# Side-chain recognition between a nanobody and a DUF4304 protein

The target is a DUF4304 domain-containing protein from an unclassified Streptomyces: METTSEVFAGAVRAGIEPGLRRLGFVGSRGCFELRDPEVWRLLGIQKAGGSSSSRVRFTVNVMIMDKSVWEEARTGFSKAPARPNPNNVYGQWGRPRRIGALLPGGVDHWWEVTARTSPERLAAGVLSAVEDYALPFLRGGTP

The starting binder was a nanobody (VHH): QVQLQESGGGLVQPGGSLRLSCAASGTIIDFDNMGWYRQAPGKERELVASIWYGDETLYAESVEGRFTISRDNVKNTLYLQMNSLKPEDTAMYYCRDVYWNSWGQGTQVTVSS

Predicted complex (target, then binder):
């Protein structure tokens, strides 16, 4: 029997990440970007923490951050990375959004994975949301 | 929506310690992307510490080594342990999920001799 964690990892590796690359993202391990010389345009897959081993929840975060703004901002953090992580909190810098805020209705949105989840349908739903709502935000660049 | 309530502030002498708590209630799906912020009089709010999935953390350079962020995802509670407090740490402290643009009332920390 495939575990919930195995279903999630398989859907990400085999469906979601390749689909993100087809949409023009580069990256791996749940962190992706649309390359731009002046702006970080980032997408992250974030798994929720929790005590349940039978259910994985995850969402998609996006972030737009001028590269020059990030270089100035990162001097205030002891271990800030050269590229910001779209799944992290950096205070007032950048324009982070969770995908639920970009969907019609504007309500927090998490996908739920159980042992019976179809990885293919899960991936298709995620990629549709990214293409229809996250991509326009990342490409348009407005708050 | 998530409602956040900070507590644990107070008046403390330099070198002292405080532990802040942030209790979350309401519809809670994600408690993995939380941060502590502070605002001193006449200054903008600044990020003090953040914590994300896998318990990875980030600290402002001014508090590194003195402050520790942690959480309890069962209780939906965020903590900030503040040690070796300095007068410069005097501020109103807030917790929030950065993705939802709301702030609580905060808890005052005053470090004074």
């Amino acid at each position: 029997m495939e575990t919930t964690s195995e279903v999630f990892a398989g859907a990400v590796r085999a469906g979601i990440e390749p689909g993100l690359r087809r949409l023009g993202f580069v990256g791996s391990r749940g962190c992706f970007e649309l390359r731009d010389p002046e702006v970080w345009r980032l997408l992250g897959i974030q798994k929720a923490g929790g005590s349940s081993s039978s259910r994985v929840r995850f969402t998609v975060n996006v972030m737009i951050m001028d590269k020059s703004v990030w270089e100035e901002a990162r001097t205030g953090f002891s271990k800030a990375p050269a590229r910001p992580n779209p799944n992290n909190v950096y205070g007032q810098w950048g324009r982070p959004r969770r995908i639920g805020a970009l969907l019609p209705g504007g309500v927090d949105h998490w996908w739920e994975v159980t042992a019976r989840t179809s990885p293919e349908r899960l991936a298709a739903g995620v990629l549709s949301a990214v293409e229809d709502y996250a991509l326009p935000f990342l490409r348009g660049g407005t708050p | 929506q998530v409602q956040l309530q900070e507590s644990g502030g107070g008046l403390v002498q330099p070198g002292g310690s405080l532990r802040l708590s942030c209790a979350a209630s309401g519809t809670i799906i994600d408690f993995d992307n939380m941060g502590w912020y502070r605002q001193a009089p006449g200054k903008e709010r600044e990020l003090v510490a953040s914590i994300w999935y896998g318990d990875e953390t980030l600290y402002a350079e001014s508090v590194e080594g003195r402050f520790t962020i942690s959480r309890d995802n069962v209780k939906n509670t965020l903590y900030l342990q503040m040690n070796s407090l300095k007068p410069e740490d005097t501020a109103m402290y807030y917790c929030r999920d950065v993705y939802w643009n709301s702030w609580g009332q905060g808890t005052q920390v005053t470090v004074s001799s």

The site is made mostly of target loops, including A48–G50, G76–A80 and P86–W93, beside strand residues Q46, N61 and P96–R98. Numbering runs sequentially along each chain rather than following an antibody scheme. All structures and outcomes here were computed, not measured.

## 1. F31D

The F31D variant, set against the starting design, was predicted to be a weaker binder. F31, in CDR1, had made no steady target contact, yet with aspartate there the binder had no reliable pose. The contacts do not explain this, and the change was dropped.

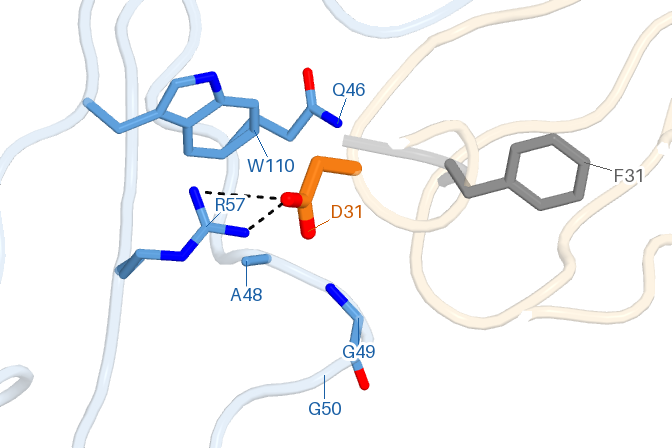
F31D near target Q46, A48, G49 and W110, with the old side chain gray, the new one orange and target residues blue. Throughout, dashed lines are the polar contacts of just the one model drawn; the discussion ignores those that don't recur across predictions.

## 2. Y99P

With Y99P, the binder was predicted to bind about as before. In CDR3, Y99 had lain against target N61 and P96–R98 and hydrogen-bonded to the P86 backbone; proline touched only R98. Binder D30 lost its salt bridge to target R98 but gained a hydrogen bond to the G49 backbone, perhaps compensating in part. Tyrosine stayed.

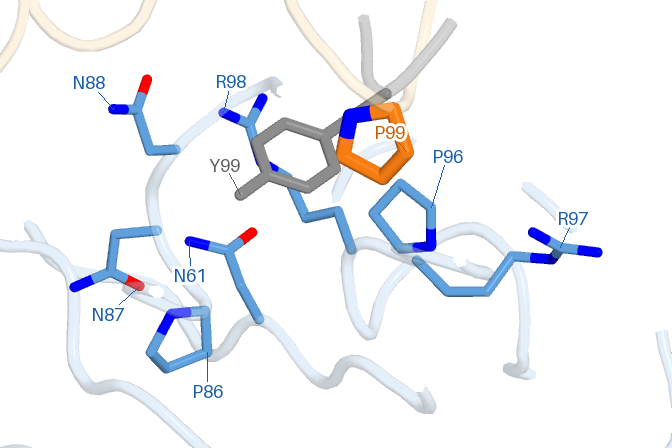
Y99P with target N61, P86 and P96–R98.

## 3. I29Q, N33I and S50V

When I29Q, N33I and S50V were introduced, predicted affinity fell sharply, and no dependable pose emerged. In CDR1, I29 had rested on target W110 and N33 had hydrogen-bonded to Q46; S50, in CDR2, had bonded to target N88. Each change reversed the polarity of a contacting side chain, so none could be singled out. All were discarded.

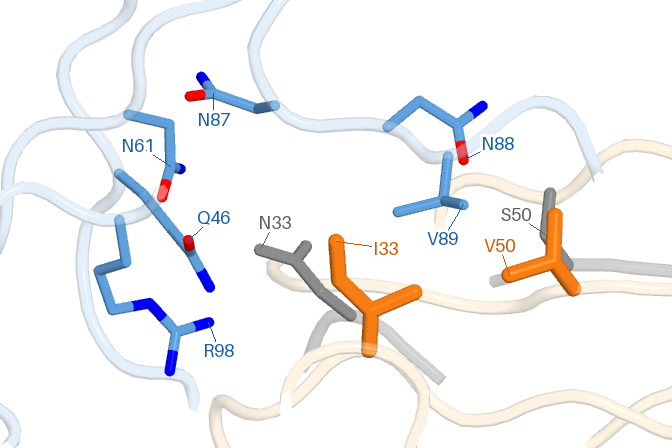
N33I and S50V near target Q46, N88 and V89.

## 4. D30R, Y53S and Y99W

After D30R, Y53S and Y99W, predicted binding improved. W99 lost tyrosine's hydrogen bond but added target V89 to the contacts with N61 and P96–R98, as might suit a broader ring. S53, in CDR2, replaced packing on target K47 and A48 with a bond to the K47 backbone. R30 made no steady contact, giving up aspartate's links to target Q46, R98 and W110. The credit could not be divided, and all three were carried forward.

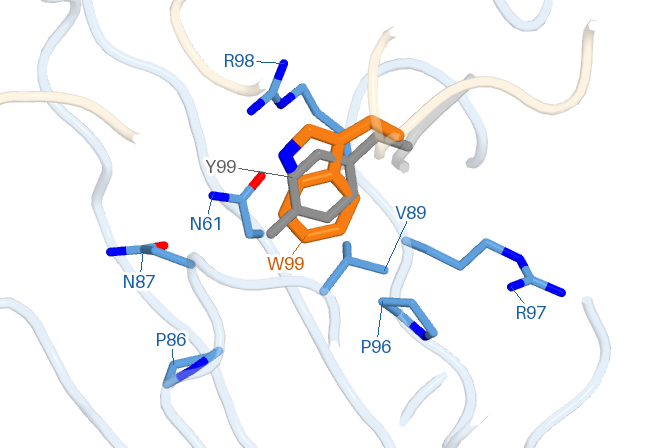
Y99W with target N61, V89 and P96–R98.

## 5. W99Q

W99Q was evaluated next, and the prediction was strongly unfavorable. Tryptophan had covered target N61, V89 and P96–R98; with glutamine, the complex could not be modelled with confidence. A flexible, polar side chain probably lacks the nonpolar surface that tryptophan, tyrosine and even proline offered. W99 was retained.

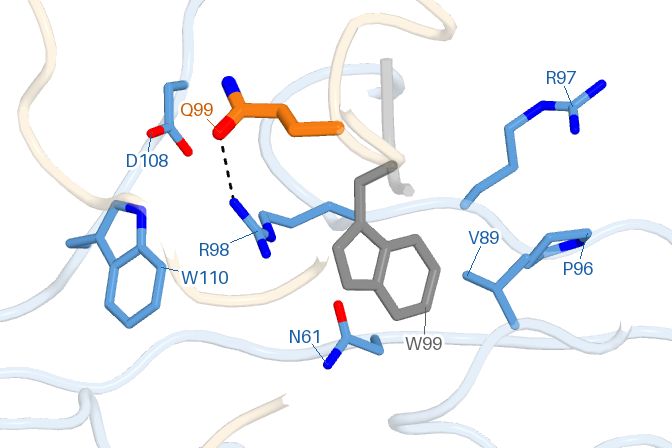
W99Q with target N61, V89 and P96–R98.

## 6. D32S and Y59G

The variant carrying D32S and Y59G performed far worse in prediction than the best design so far, with no reliable pose. D32, in CDR1, had touched target A48 and bonded to the G49 backbone. Y59, in CDR2, had bonded backbone to backbone with target S78; glycine can do the same but may have loosened the segment. Either change could have been responsible, and neither was kept.

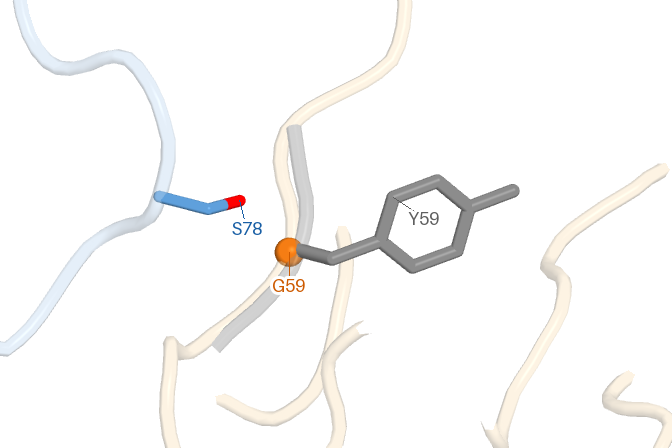
Y59G beside target S78.

## 7. S53Y and W99H

The S53Y and W99H variant, set against the best design so far, was predicted to be a much weaker binder and had no convincing pose. S53 had bonded to the target K47 backbone, while W99 had covered the patch around target P96. Because the starting design had accommodated Y53, suspicion fell on histidine's smaller, more polar ring, though it was not tested alone. Both were rejected.

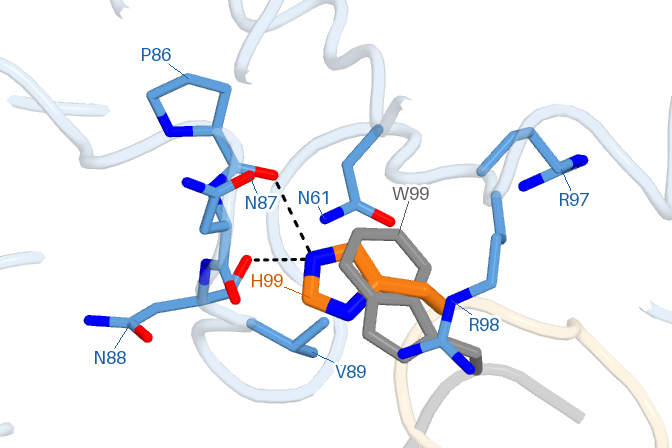
W99H with target N61, V89, R97 and R98.

## 8. W52F

With W52F, the binder was predicted to bind more readily. In CDR2, W52 had lain along target N87–V89 and hydrogen-bonded to N88; phenylalanine met N88 and Y90. The smaller ring seemed to let CDR1 resettle. Binder D32 exchanged its bond to target G49 for one to Q46 and a salt bridge with R98, and binder N33 switched from target Q46 to the V89 backbone. This became the best design so far.

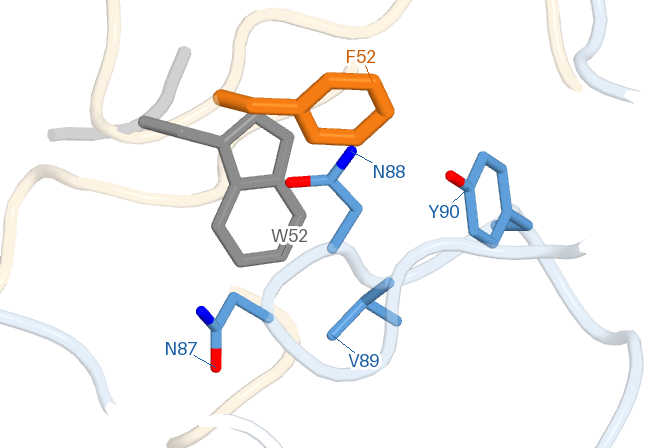
W52F against target N87–Y90.

## 9. D32S

When D32S was made alone, predicted affinity fell steeply and the pose became uncertain. Binder D32 had hydrogen-bonded to target Q46 and paired with R98. Serine is shorter and uncharged, so loss of the salt bridge was a likely cause. Aspartate stayed.

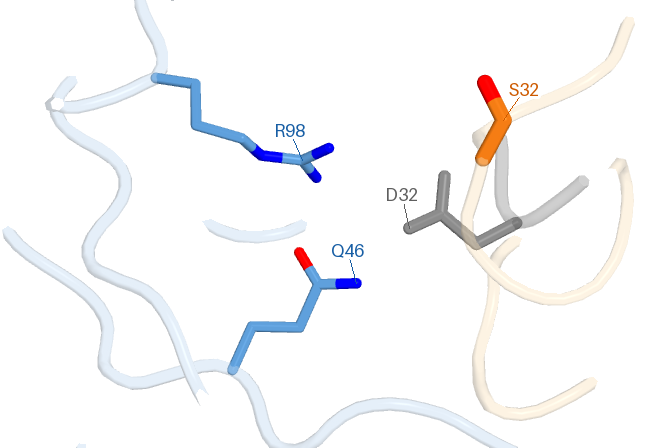
D32S near target Q46 and R98, with the variant laid onto the earlier design's pose.

## 10. S50W, F52P and Y59R

After the CDR2 changes S50W, F52P and Y59R, predicted binding deteriorated greatly, leaving no trustworthy pose. S50 had only grazed target V89, and Y59 target G76–S78, whereas F52 had rested on N88 and Y90. Crowding by tryptophan or loss of the aromatic ring to proline could each have contributed. None was adopted.

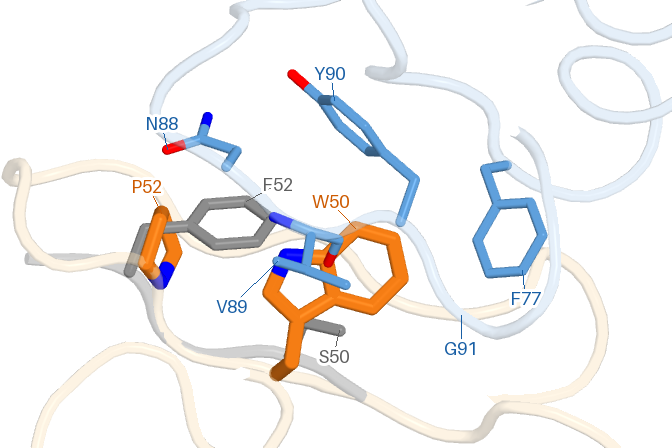
S50W and F52P near target N88–Y90, with the variant laid onto the earlier design's pose.

## 11. F52L, E56R and Y59W

F52L, E56R and Y59W were assessed together, and the prediction was heavily unfavorable, with no settled pose. Leucine removed the flat ring that had met target N88 and Y90, and arginine reversed the charge of E56, a hydrogen-bond partner of target N88. Y59 had made only glancing contact. The three effects were inseparable, and the set was dropped.

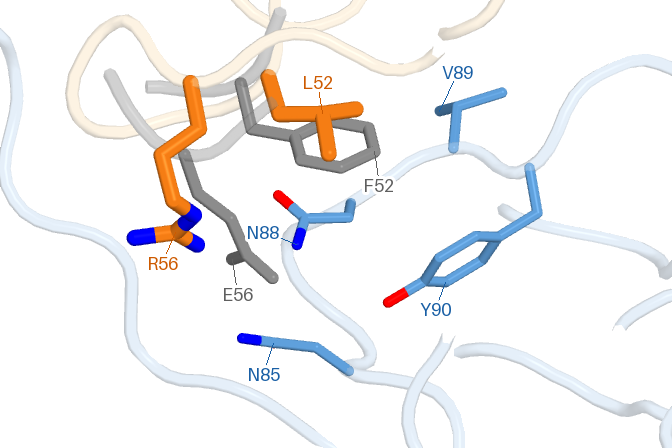
F52L and E56R near target N88 and Y90.

## 12. V98G

The V98G variant performed far better in prediction than the best design so far. In CDR3, valine had pressed against target V89, which glycine scarcely touched. Gains appeared elsewhere: framework Y37 bonded to the target G91 backbone, framework W103 met target Q92, and binder W99 reached target N87. Removing the branched side chain probably let the surfaces settle closer. G98 was carried forward.

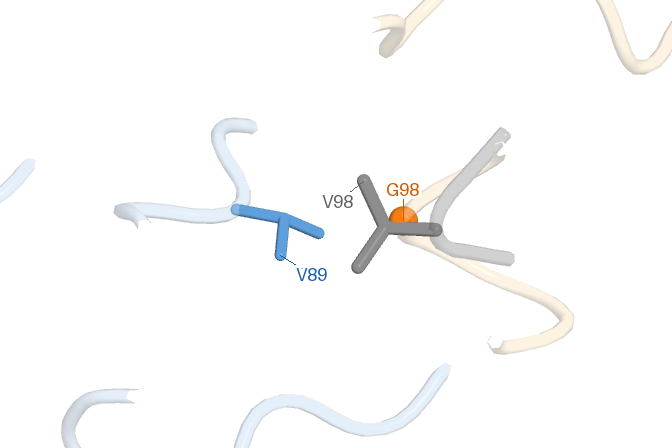
V98G opposite target V89.

## 13. R96K and G98V

The variant with R96K and G98V, both in CDR3, was predicted to be a much weaker binder. R96 had bonded to the target G91 backbone, but lysine made no steady contact. Valine again pressed on target V89, and the backbone bonds from binder Y37 to G91 and binder N33 to V89 disappeared. Restoring valine might alone explain the decline, leaving lysine's cost uncertain. Both were discarded.

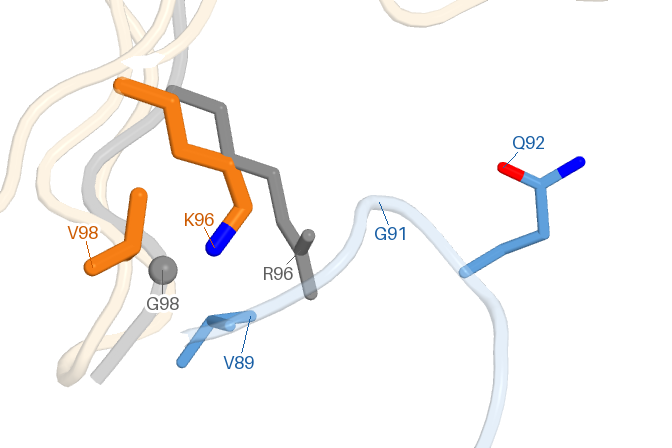
R96K and G98V with target V89, G91 and Q92.

## 14. N33I, L58F and R96T

With N33I, L58F and R96T, the binder was predicted to bind far less readily. Isoleucine still touched target N88 but lost asparagine's bonds to the N87 and V89 backbone, and threonine lost arginine's bond to target G91. In CDR2, F58 kept leucine's contacts with target F77, A80 and Y90, but not K79. The missing backbone bonds were a plausible, unproven cause. No change was kept.

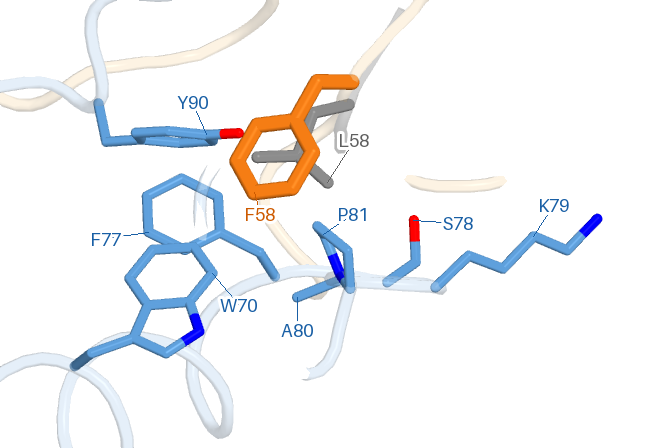
L58F among target F77, K79, A80 and Y90.

## 15. Y59F and W99D

When Y59F and W99D were introduced, predicted affinity fell. F59 bonded backbone to backbone with target S78, where Y59 had only brushed G76 and F77. D99 traded tryptophan's broad packing for a salt bridge and a main-chain bond to target R98, while binder D32 lost its links to R98 and Q46. The salt bridge thus seemed merely to have moved, at the expense of packing. Both changes were dropped.

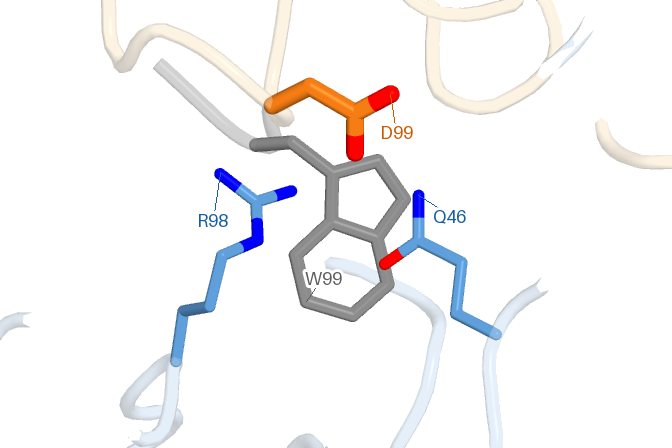
W99D near target Q46 and R98, with the old binder laid onto the new pose.

## 16. F31D

After F31D was made in the best design so far, predicted binding remained comparable. Whereas F31 had no steady contact, D31 touched target A48 and W110, bonded to the G49 backbone, and used its own main chain to bond to Q46 and R98. Binder D32 lost its bond to Q46, perhaps offsetting these gains. The change was not adopted, but the contrast with the first variant suggested that its effect depended on context.

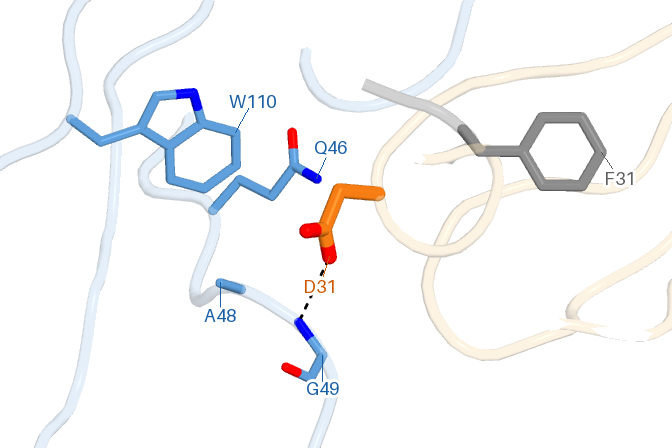
F31D with target Q46, A48, G49 and W110, with the old binder laid onto the new pose.

## 17. F31D and N33S

F31D was evaluated together with N33S, and the prediction was favorable. D31 made the same contacts as before. S33 kept asparagine's packing and backbone bond at target V89 but gave up N87 and N88. Since F31D alone had been neutral, serine made the difference, at least alongside D31; perhaps its smaller size eased the fit of CDR1. Both were kept.

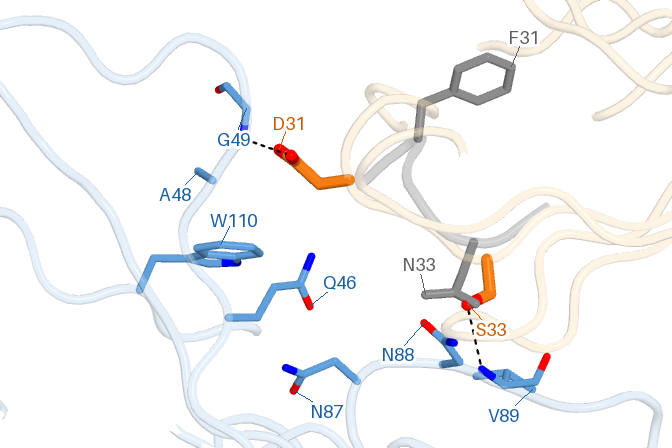
F31D and N33S with target Q46, A48, G49, V89 and W110.

## What the target favors

The last variant was the best overall, carrying D30R, F31D, N33S, W52F, Y53S, V98G and Y99W. It had a confidently modelled interface and was predicted to bind far better than the starting design.

Final sequence: QVQLQESGGGLVQPGGSLRLSCAASGTIIRDDSMGWYRQAPGKERELVASIFSGDETLYAESVEGRFTISRDNVKNTLYLQMNSLKPEDTAMYYCRDGWWNSWGQGTQVTVSS

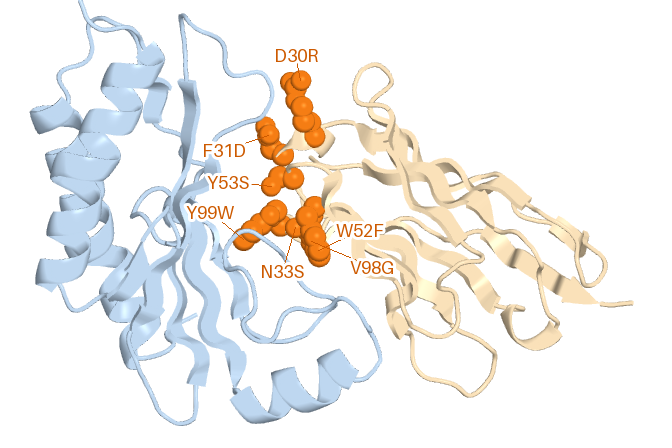
The final complex, with the target pale blue, the binder pale orange and side chains that differ from the start as orange spheres.

The predictions favor a broad, largely nonpolar ring at binder position 99, covering target N61, V89 and P96–R98, and an aspartate at 32 to pair with target R98. They prefer phenylalanine to tryptophan at 52, against target N88 and Y90, with binder L47 and L58 resting on target F77.

Around target V89, they favor small residues: glycine at binder 98 and, alongside D31, serine at 33. The target's exposed loop backbone takes hydrogen bonds at G49 from binder D31, at V89 from S33, and at G91 from Y37 and R96.

The clearest things to avoid are glutamine at binder 99, serine at 32 and valine at 98. Histidine or aspartate at 99, isoleucine at 33, nonaromatic residues at 52 and replacements for R96 also accompanied weaker predicted binding, but only in combination with other changes.